# Nanobody substitutions against an Asp23/Gls24 family envelope stress response protein

Target sequence: MIERTSDPGLIAQTVALHLAGLAGVARLTAGAGAEAATYYAGGKTLGVVVRQDLVRLHIVVLELPLVGVAERVRETVQRALRALGAERPVEVVVEDVELDQLPLSLPPRIEPHIEPIITRTI

Starting nanobody: QVQLQESGGGLVQAGGSLRLSCAGSGRTSSISIMAWFRQAPGKEREFVSSILFSNGNAVYRDSVKGRFTIARDNAANAVYLQMNSLKPEDTAVYYCAADDYSTNQVYWGQGTQVTVSS

Co-folded model of the target and the binder:
Amino acid sequence: MIERTSDPGLIAQTVALHLAGLAGVARLTAGAGAEAATYYAGGKTLGVVVRQDLVRLHIVVLELPLVGVAERVRETVQRALRALGAERPVEVVVEDVELDQLPLSLPPRIEPHIEPIITRTI
Amino acid sequence: QVQLQESGGGLVQAGGSLRLSCAGSGRTSSISIMAWFRQAPGKEREFVSSILFSNGNAVYRDSVKGRFTIARDNAANAVYLQMNSLKPEDTAVYYCAADDYSTNQVYWGQGTQVTVSS
């Protein structure tokens, strides 16, 4: 039987592992204000906040449009939570960008993309 | 839809200053970030600076840090780029970009030429 809630530390570490190397994401970050993290015996996972009612990710983004990256993160995290039996709403907060680290191979003409809204989830 | 218009480019001697402006029109209330890119002849378009609207964080390409300043115009969806201590390698067409989360689109201006003579 799959339990509805798993240990927050397990959740945070699993989520962080699934986000490692995900296209468009530089890293998880604690943010500039109050440290965004999940704490557990023996450590912490920065940039992942695990609550009973949601999981929130704080990320540094490598490319535009931001909504596309945020959606990719949300979907990846939702899959990880489902596999853990810990499904709940996912929020993605873009804390910063590092656009200089990946050259944008954008042609002079840029076609519009329509994607879901970032930082706010259903 | 967002329309972007750059202004303020021109010819300047090395060591001089220019201020670029990027004014947005249309539905600008959902802009999440505005950024400056530049492209010199025969080179790829490269990032110069950005400002994230949610927290005001500004990011700069290493080669312009300390010389360029990006700032958001008060309560408007517009930005400027103050360029000081200009060098010949700063010569490029400068493009403004805006990311609009309600349309999930990146909008680009037409560009403004900056030429720095030695």

The site on this Asp23/Gls24 family protein centres on two stretches: L64 to G68, where a loop enters a helix, and V94 to D100, where strand and loop residues mix hydrophobic and acidic side chains. Initially, the binder's CDR3 lies against the first stretch, CDR2 and framework F47 meet the second, and I33 of CDR1 spans both.

All structures and binding outcomes here are computed, not measured. Numbering runs sequentially along each chain, without an antibody scheme. Each candidate is built from and compared with the reference, the best design so far.

## I33Y

If we swap in I33Y, does the binder hold onto the target any differently?

Prediction: Not really; about the same as before.

Binder I33 rests against target L66 and V97. Tyrosine keeps those partners and also reaches L64 and L99 as the pose shifts. The wider contact brings no clear predicted benefit, so isoleucine stays.

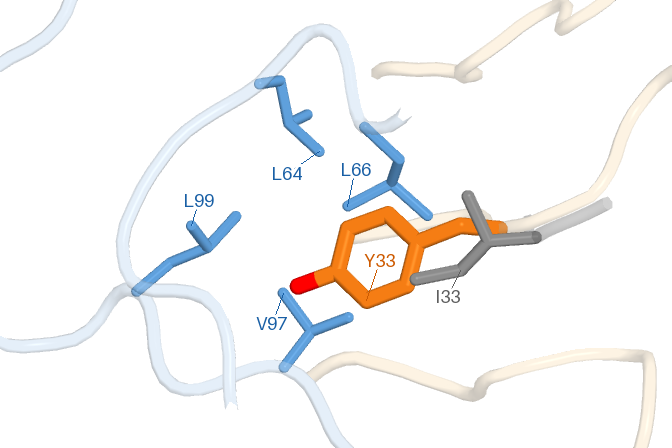
I33Y, with the old side chain in gray, the new one in orange, and target L64, L66, V97 and L99 in blue. Here and below, any dashes link polar atoms that lie close in one sampled model; only those that persist from model to model count as bonds in the text.

## T103R

How does the T103R candidate bind compared with the reference?

Prediction: It binds about as the reference does.

Neither threonine nor arginine makes a steady target contact from this CDR3 position. The added positive charge appears to find no partner, and the substitution is set aside.

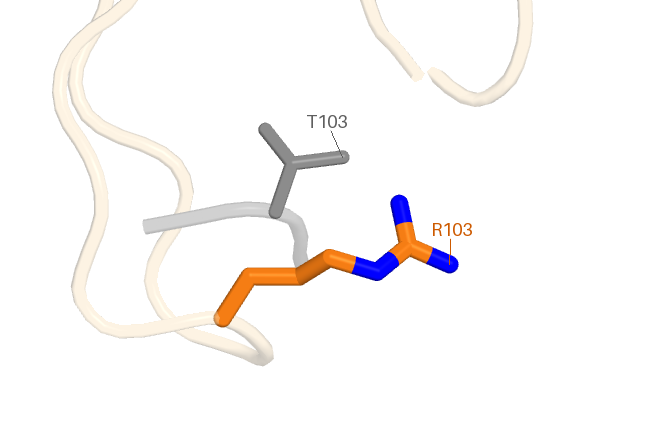
T103R, with no target residue near enough to draw.

## N57D

Where does N57D stand relative to the reference in binding the target?

Prediction: Far behind it.

Binder N57, in CDR2, hydrogen-bonds to the backbone of target E95. With aspartate, the complex cannot be modelled reliably. Aspartate lacks asparagine's hydrogen-bond donor and would bring negative charge near target E95 and D96, either of which could explain the loss. The reference stands.

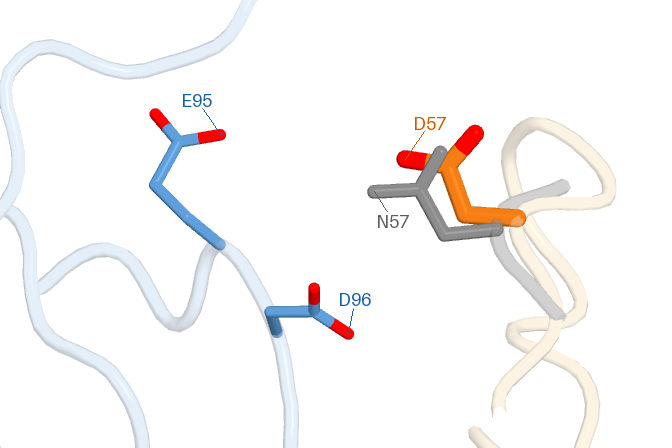
N57D laid onto the earlier pose, beside target E95 and D96.

## S102Y

Does S102Y improve or worsen binding?

Prediction: Neither; it looks neutral.

Binder S102, in CDR3, has no lasting contact with the target. The pose moves with tyrosine, but the larger ring gains no steady partner either, and serine is retained.

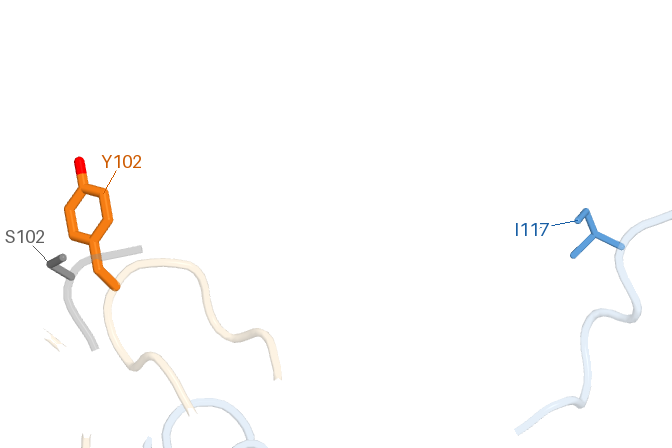
S102Y with target I117.

## L52N

Would L52N hurt how this binder sticks to the target?

Prediction: Yes, it is expected to hurt.

Binder L52, in CDR2, only grazes target L66, V94, E95 and D96, yet asparagine leaves no dependable binding pose. A polar amide may be a poor substitute for leucine's nonpolar shape, even where contact is light. Leucine stays.

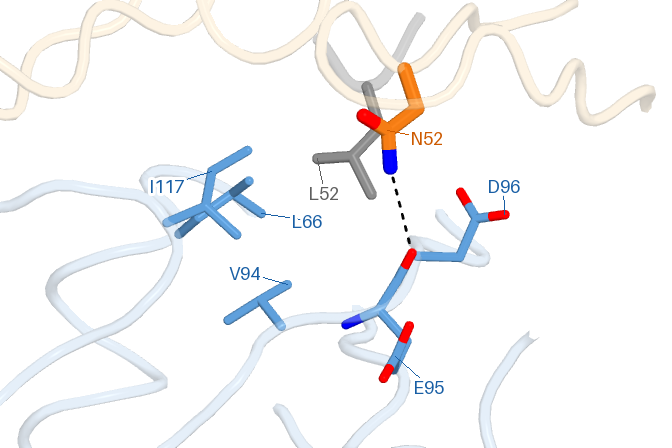
L52N with target L66, V94, E95, D96 and I117.

## N57K

With N57K swapped in, does the binder's hold change?

Prediction: Yes, it holds on better.

Binder position 57 trades its hydrogen bond to the target E95 backbone for packing and a salt bridge with target D96. The pose shifts, and binder I33 picks up target L64. Lysine's long, positively charged side chain plausibly suits this acidic stretch, in contrast to aspartate. This candidate becomes the reference.

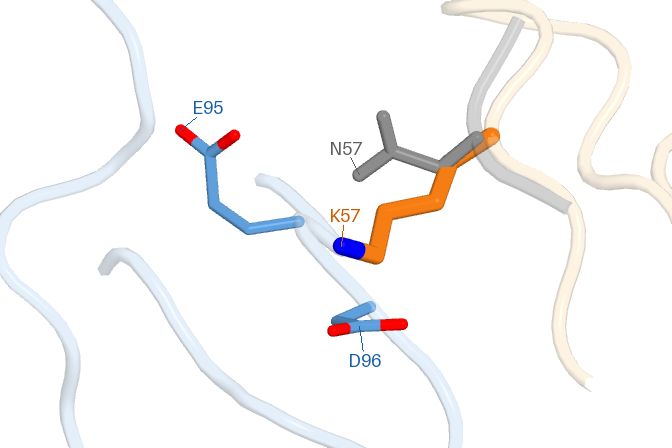
N57K beside target E95 and D96.

## S50R

How does the S50R candidate's binding compare with the reference's?

Prediction: It binds far more weakly.

Binder S50, in CDR2, brushes target V97 and L99. The arginine version cannot be placed with confidence, perhaps because a bulky, charged group fits badly beside these hydrophobic residues. It is dropped.

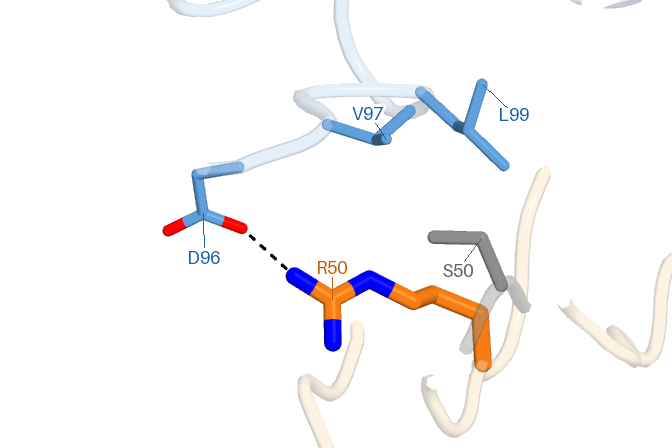
S50R with target D96, V97 and L99.

## L52A

Where does L52A place the binder relative to the reference?

Prediction: Far behind it.

In the current reference, binder L52 sits against target V94. Cutting it back to a methyl group yields no convincing complex, which suggests that alanine cannot fill the space leucine occupies. Leucine is kept.

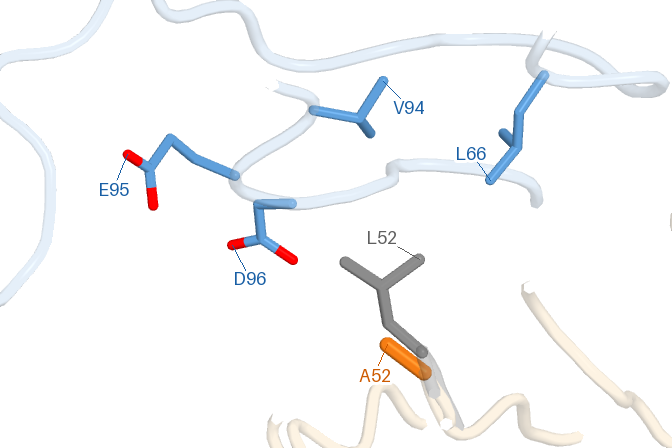
L52A laid onto the earlier pose, with target L66, V94, E95 and D96.

## G56D

Is binding improved or worsened by G56D?

Prediction: Neither; it appears neutral.

The pose shifts, but neither glycine nor aspartate engages the target steadily from this CDR2 position. That may be why an acid is tolerated here, unlike at neighbouring binder position 57. The reference is unchanged.

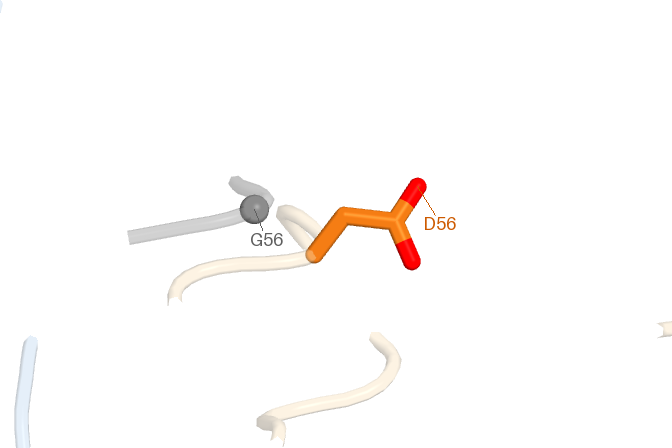
G56D, with no target residue close enough to show.

## V59E

Would V59E hurt the binder's grip on the target?

Prediction: No, it should help, actually.

Binder V59, in CDR2, makes only glancing contact with target D96 and V97. Glutamate packs against D96, although this brings like charges together. The packing may outweigh the repulsion, but the contacts do not fully explain the gain. V59E joins N57K in the reference.

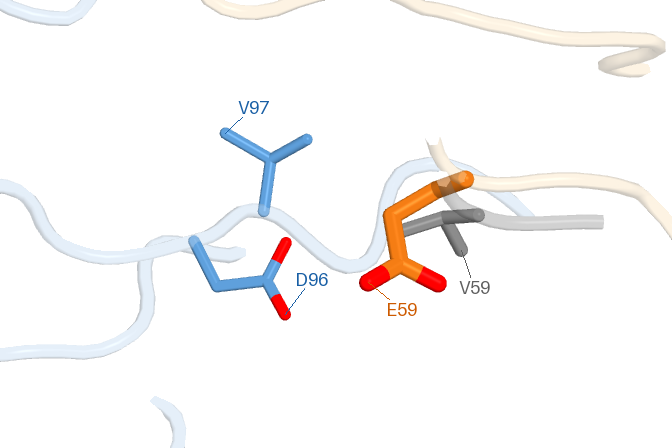
V59E beside target D96 and V97.

## K57Y and V106P

If we swap in K57Y and V106P together, does the binder hold on any differently?

Prediction: Yes, it loses much of its hold.

Binder K57 forms the salt bridge with target D96, while binder V106, in CDR3, lies against target L64 and P65. No reliable pose emerges for the candidate. Tyrosine removes the positive charge and proline may distort CDR3, but their effects cannot be separated. Neither is carried forward.

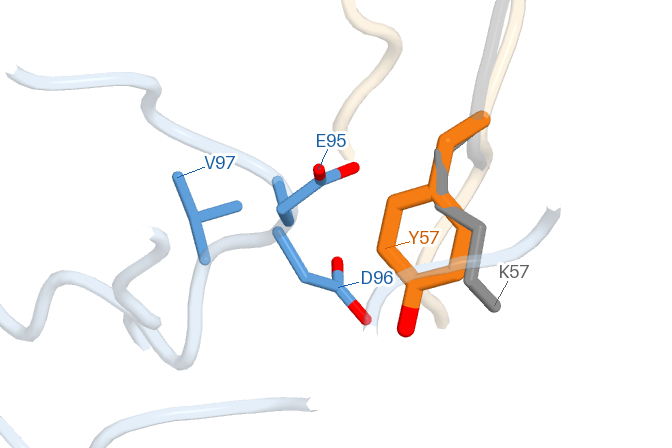
K57Y laid onto the earlier pose, with target E95, D96 and V97.

## I33L and L52V

How does the candidate with I33L and L52V bind compared with the reference?

Prediction: It binds far more weakly.

Binder I33 contacts target L64, L66 and V97, and binder L52 contacts target V94. Both substitutions preserve hydrophobicity, yet the binder's placement becomes uncertain. Branching and reach may therefore matter, though neither substitution can be blamed alone. Both are discarded.

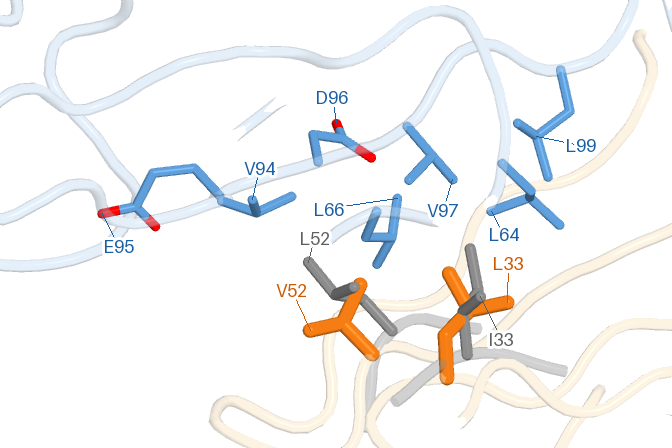
I33L and L52V with target L64, L66, V94 to V97, and L99.

## S30G

Where does S30G stand against the reference in binding?

Prediction: About level with it.

Binder S30, in CDR1, has no steady target partner, and neither does glycine. The pose shifts, but removing the side chain seems to cost little. Serine remains.

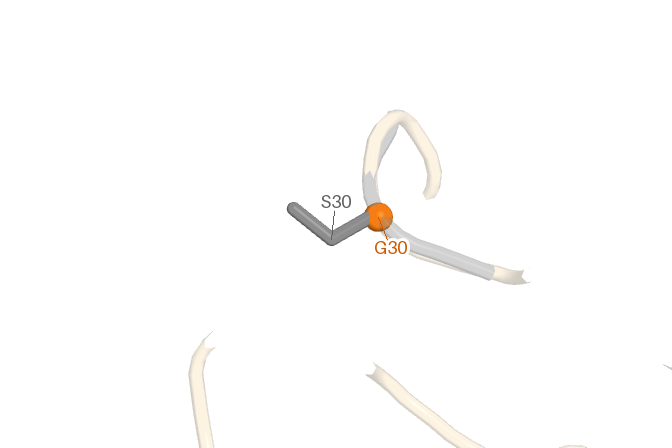
S30G, with the old binder laid onto the new pose and no target residue near enough to draw.

## L52M

Does L52M improve or worsen binding to the target?

Prediction: It worsens it greatly.

Methionine keeps leucine's contact with target V94 and extends to E95 and D96. In the shifted pose, binder D99 gains packing against target L64 and L66, while binder I33 loses target L64. Extra contacts thus need not mean a better fit: the flexible, unbranched chain may seat the binder less well than leucine does. The reference stands.

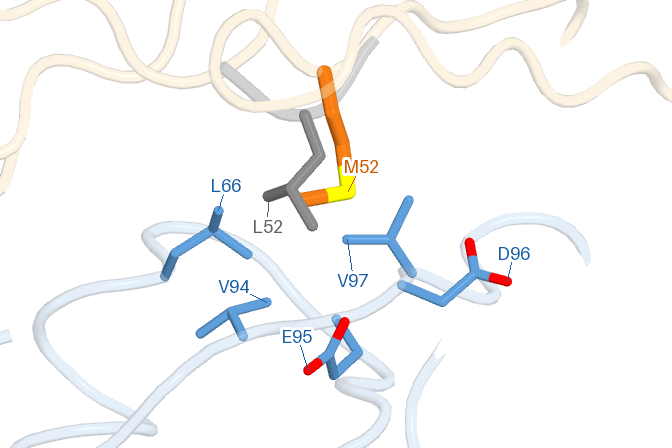
L52M with target L66 and V94 to V97.

## S32T and E59N

Would S32T together with E59N hurt how the binder sticks?

Prediction: No, the pair should help.

Binder position 32, in CDR1, just skims target L66 as either serine or threonine. At binder position 59, asparagine removes the negative charge beside target D96 and hydrogen-bonds to both D96 and the V97 backbone. As the pose adjusts, binder F37, L52 and D99 gain packing against target L106, V97 and L64, respectively.

The new hydrogen bonds offer a plausible explanation, but neither substitution is tested alone. Both enter the reference.

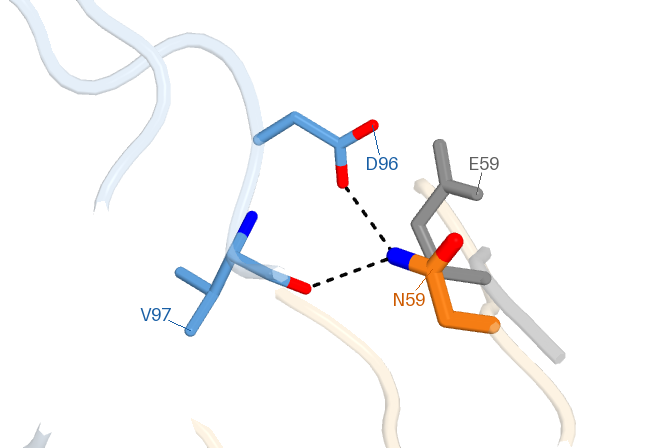
E59N beside target D96 and V97.

## D99I

If we swap in D99I, does the hold on the target change?

Prediction: Yes, it weakens sharply.

Binder D99, in CDR3, nestles against target L64 and P65 and hydrogen-bonds to the backbone of L66. Isoleucine gives no trustworthy pose. Although the neighbours are hydrophobic, the backbone probably needs a polar partner, which isoleucine's side chain cannot supply. Aspartate stays.

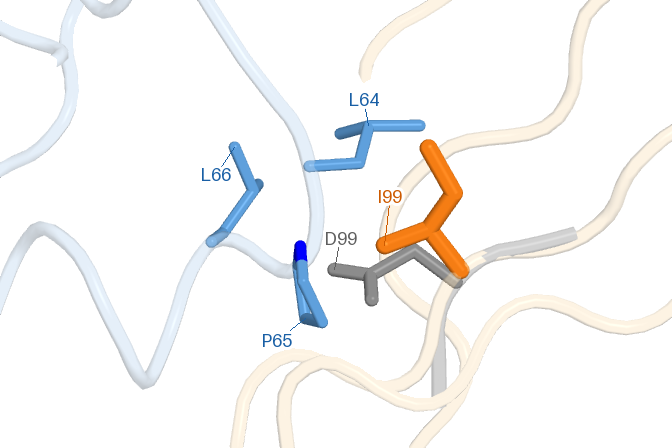
D99I laid onto the earlier pose, with target L64, P65 and L66.

## S50I and N104I

How does the candidate with S50I and N104I bind relative to the reference?

Prediction: It binds much more weakly.

At binder position 50, isoleucine turns a faint touch on target V97 into packing. In CDR3, binder N104 meets target P65 and V67, whereas isoleucine keeps only P65. The pose shifts, and binder I33, F37 and L52 lose their packing against target V97, L106 and D96, respectively. One local gain may come at the expense of the wider fit, though the responsible substitution is unknown. Neither is kept.

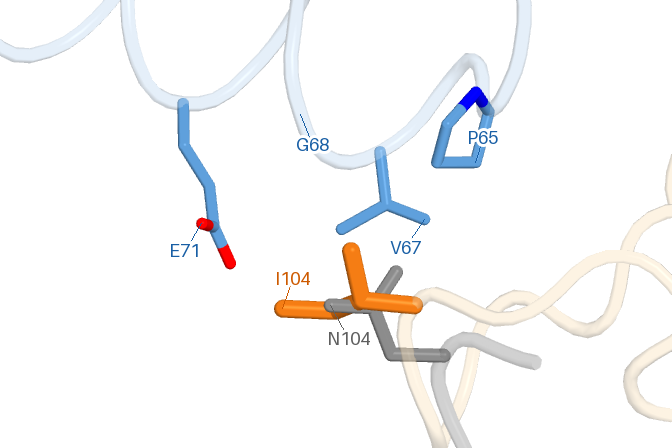
N104I with target P65, V67, G68 and E71.

## The final design

The best design overall is the candidate made with S32T and E59N: QVQLQESGGGLVQAGGSLRLSCAGSGRTSSITIMAWFRQAPGKEREFVSSILFSNGKANYRDSVKGRFTIARDNAANAVYLQMNSLKPEDTAVYYCAADDYSTNQVYWGQGTQVTVSS

It differs from the start by S32T, N57K and V59N, the last reached by way of glutamate. It is predicted to bind far better than the starting nanobody, with moderate confidence in the modelled interface.

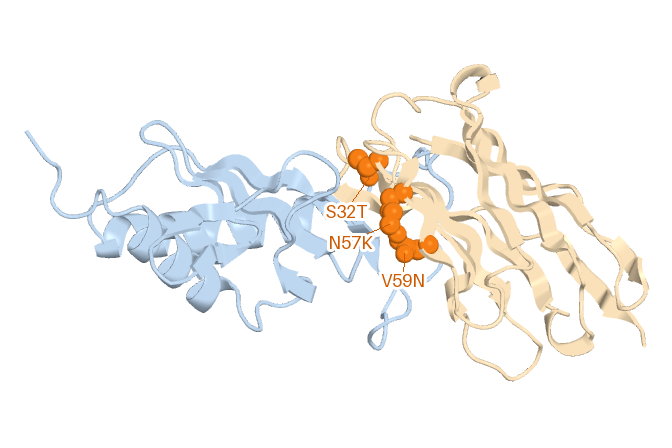
The final complex, with the target in pale blue, the binder in pale orange, and the side chains changed by S32T, N57K and V59N as orange spheres.

## What this target wants from a binder

Along the target's acidic stretch, the predictions favor a positive charge and hydrogen-bonding groups in CDR2. Binder K57 pairs with target D96, binder N59 bonds to D96 and the V97 backbone, and binder N55 bonds to the target E95 backbone.

On the hydrophobic surfaces, they favor particular shapes. Leucine at binder position 52, against target V94, D96 and V97, outperforms every replacement tried. Binder I33 spans target L64 and V97, with tyrosine tolerated. In CDR3, the favored design keeps D99 as a polar partner for the target L66 backbone, with Y101, N104 and V106 covering target L64, P65 and V67. Framework aromatics, never varied here, extend the interface: binder F47 meets target L99 and D100, and binder F37 and W108 meet target L106.

The predictions disfavor aspartate at binder position 57, arginine at 50, isoleucine at 99, and polar, smaller or unbranched replacements at 52. They also disfavor K57Y with V106P, I33L with L52V, and S50I with N104I, each judged only as a pair. The substitutions at binder positions 30, 56, 102 and 103, which lack steady target contact, offer little predicted change.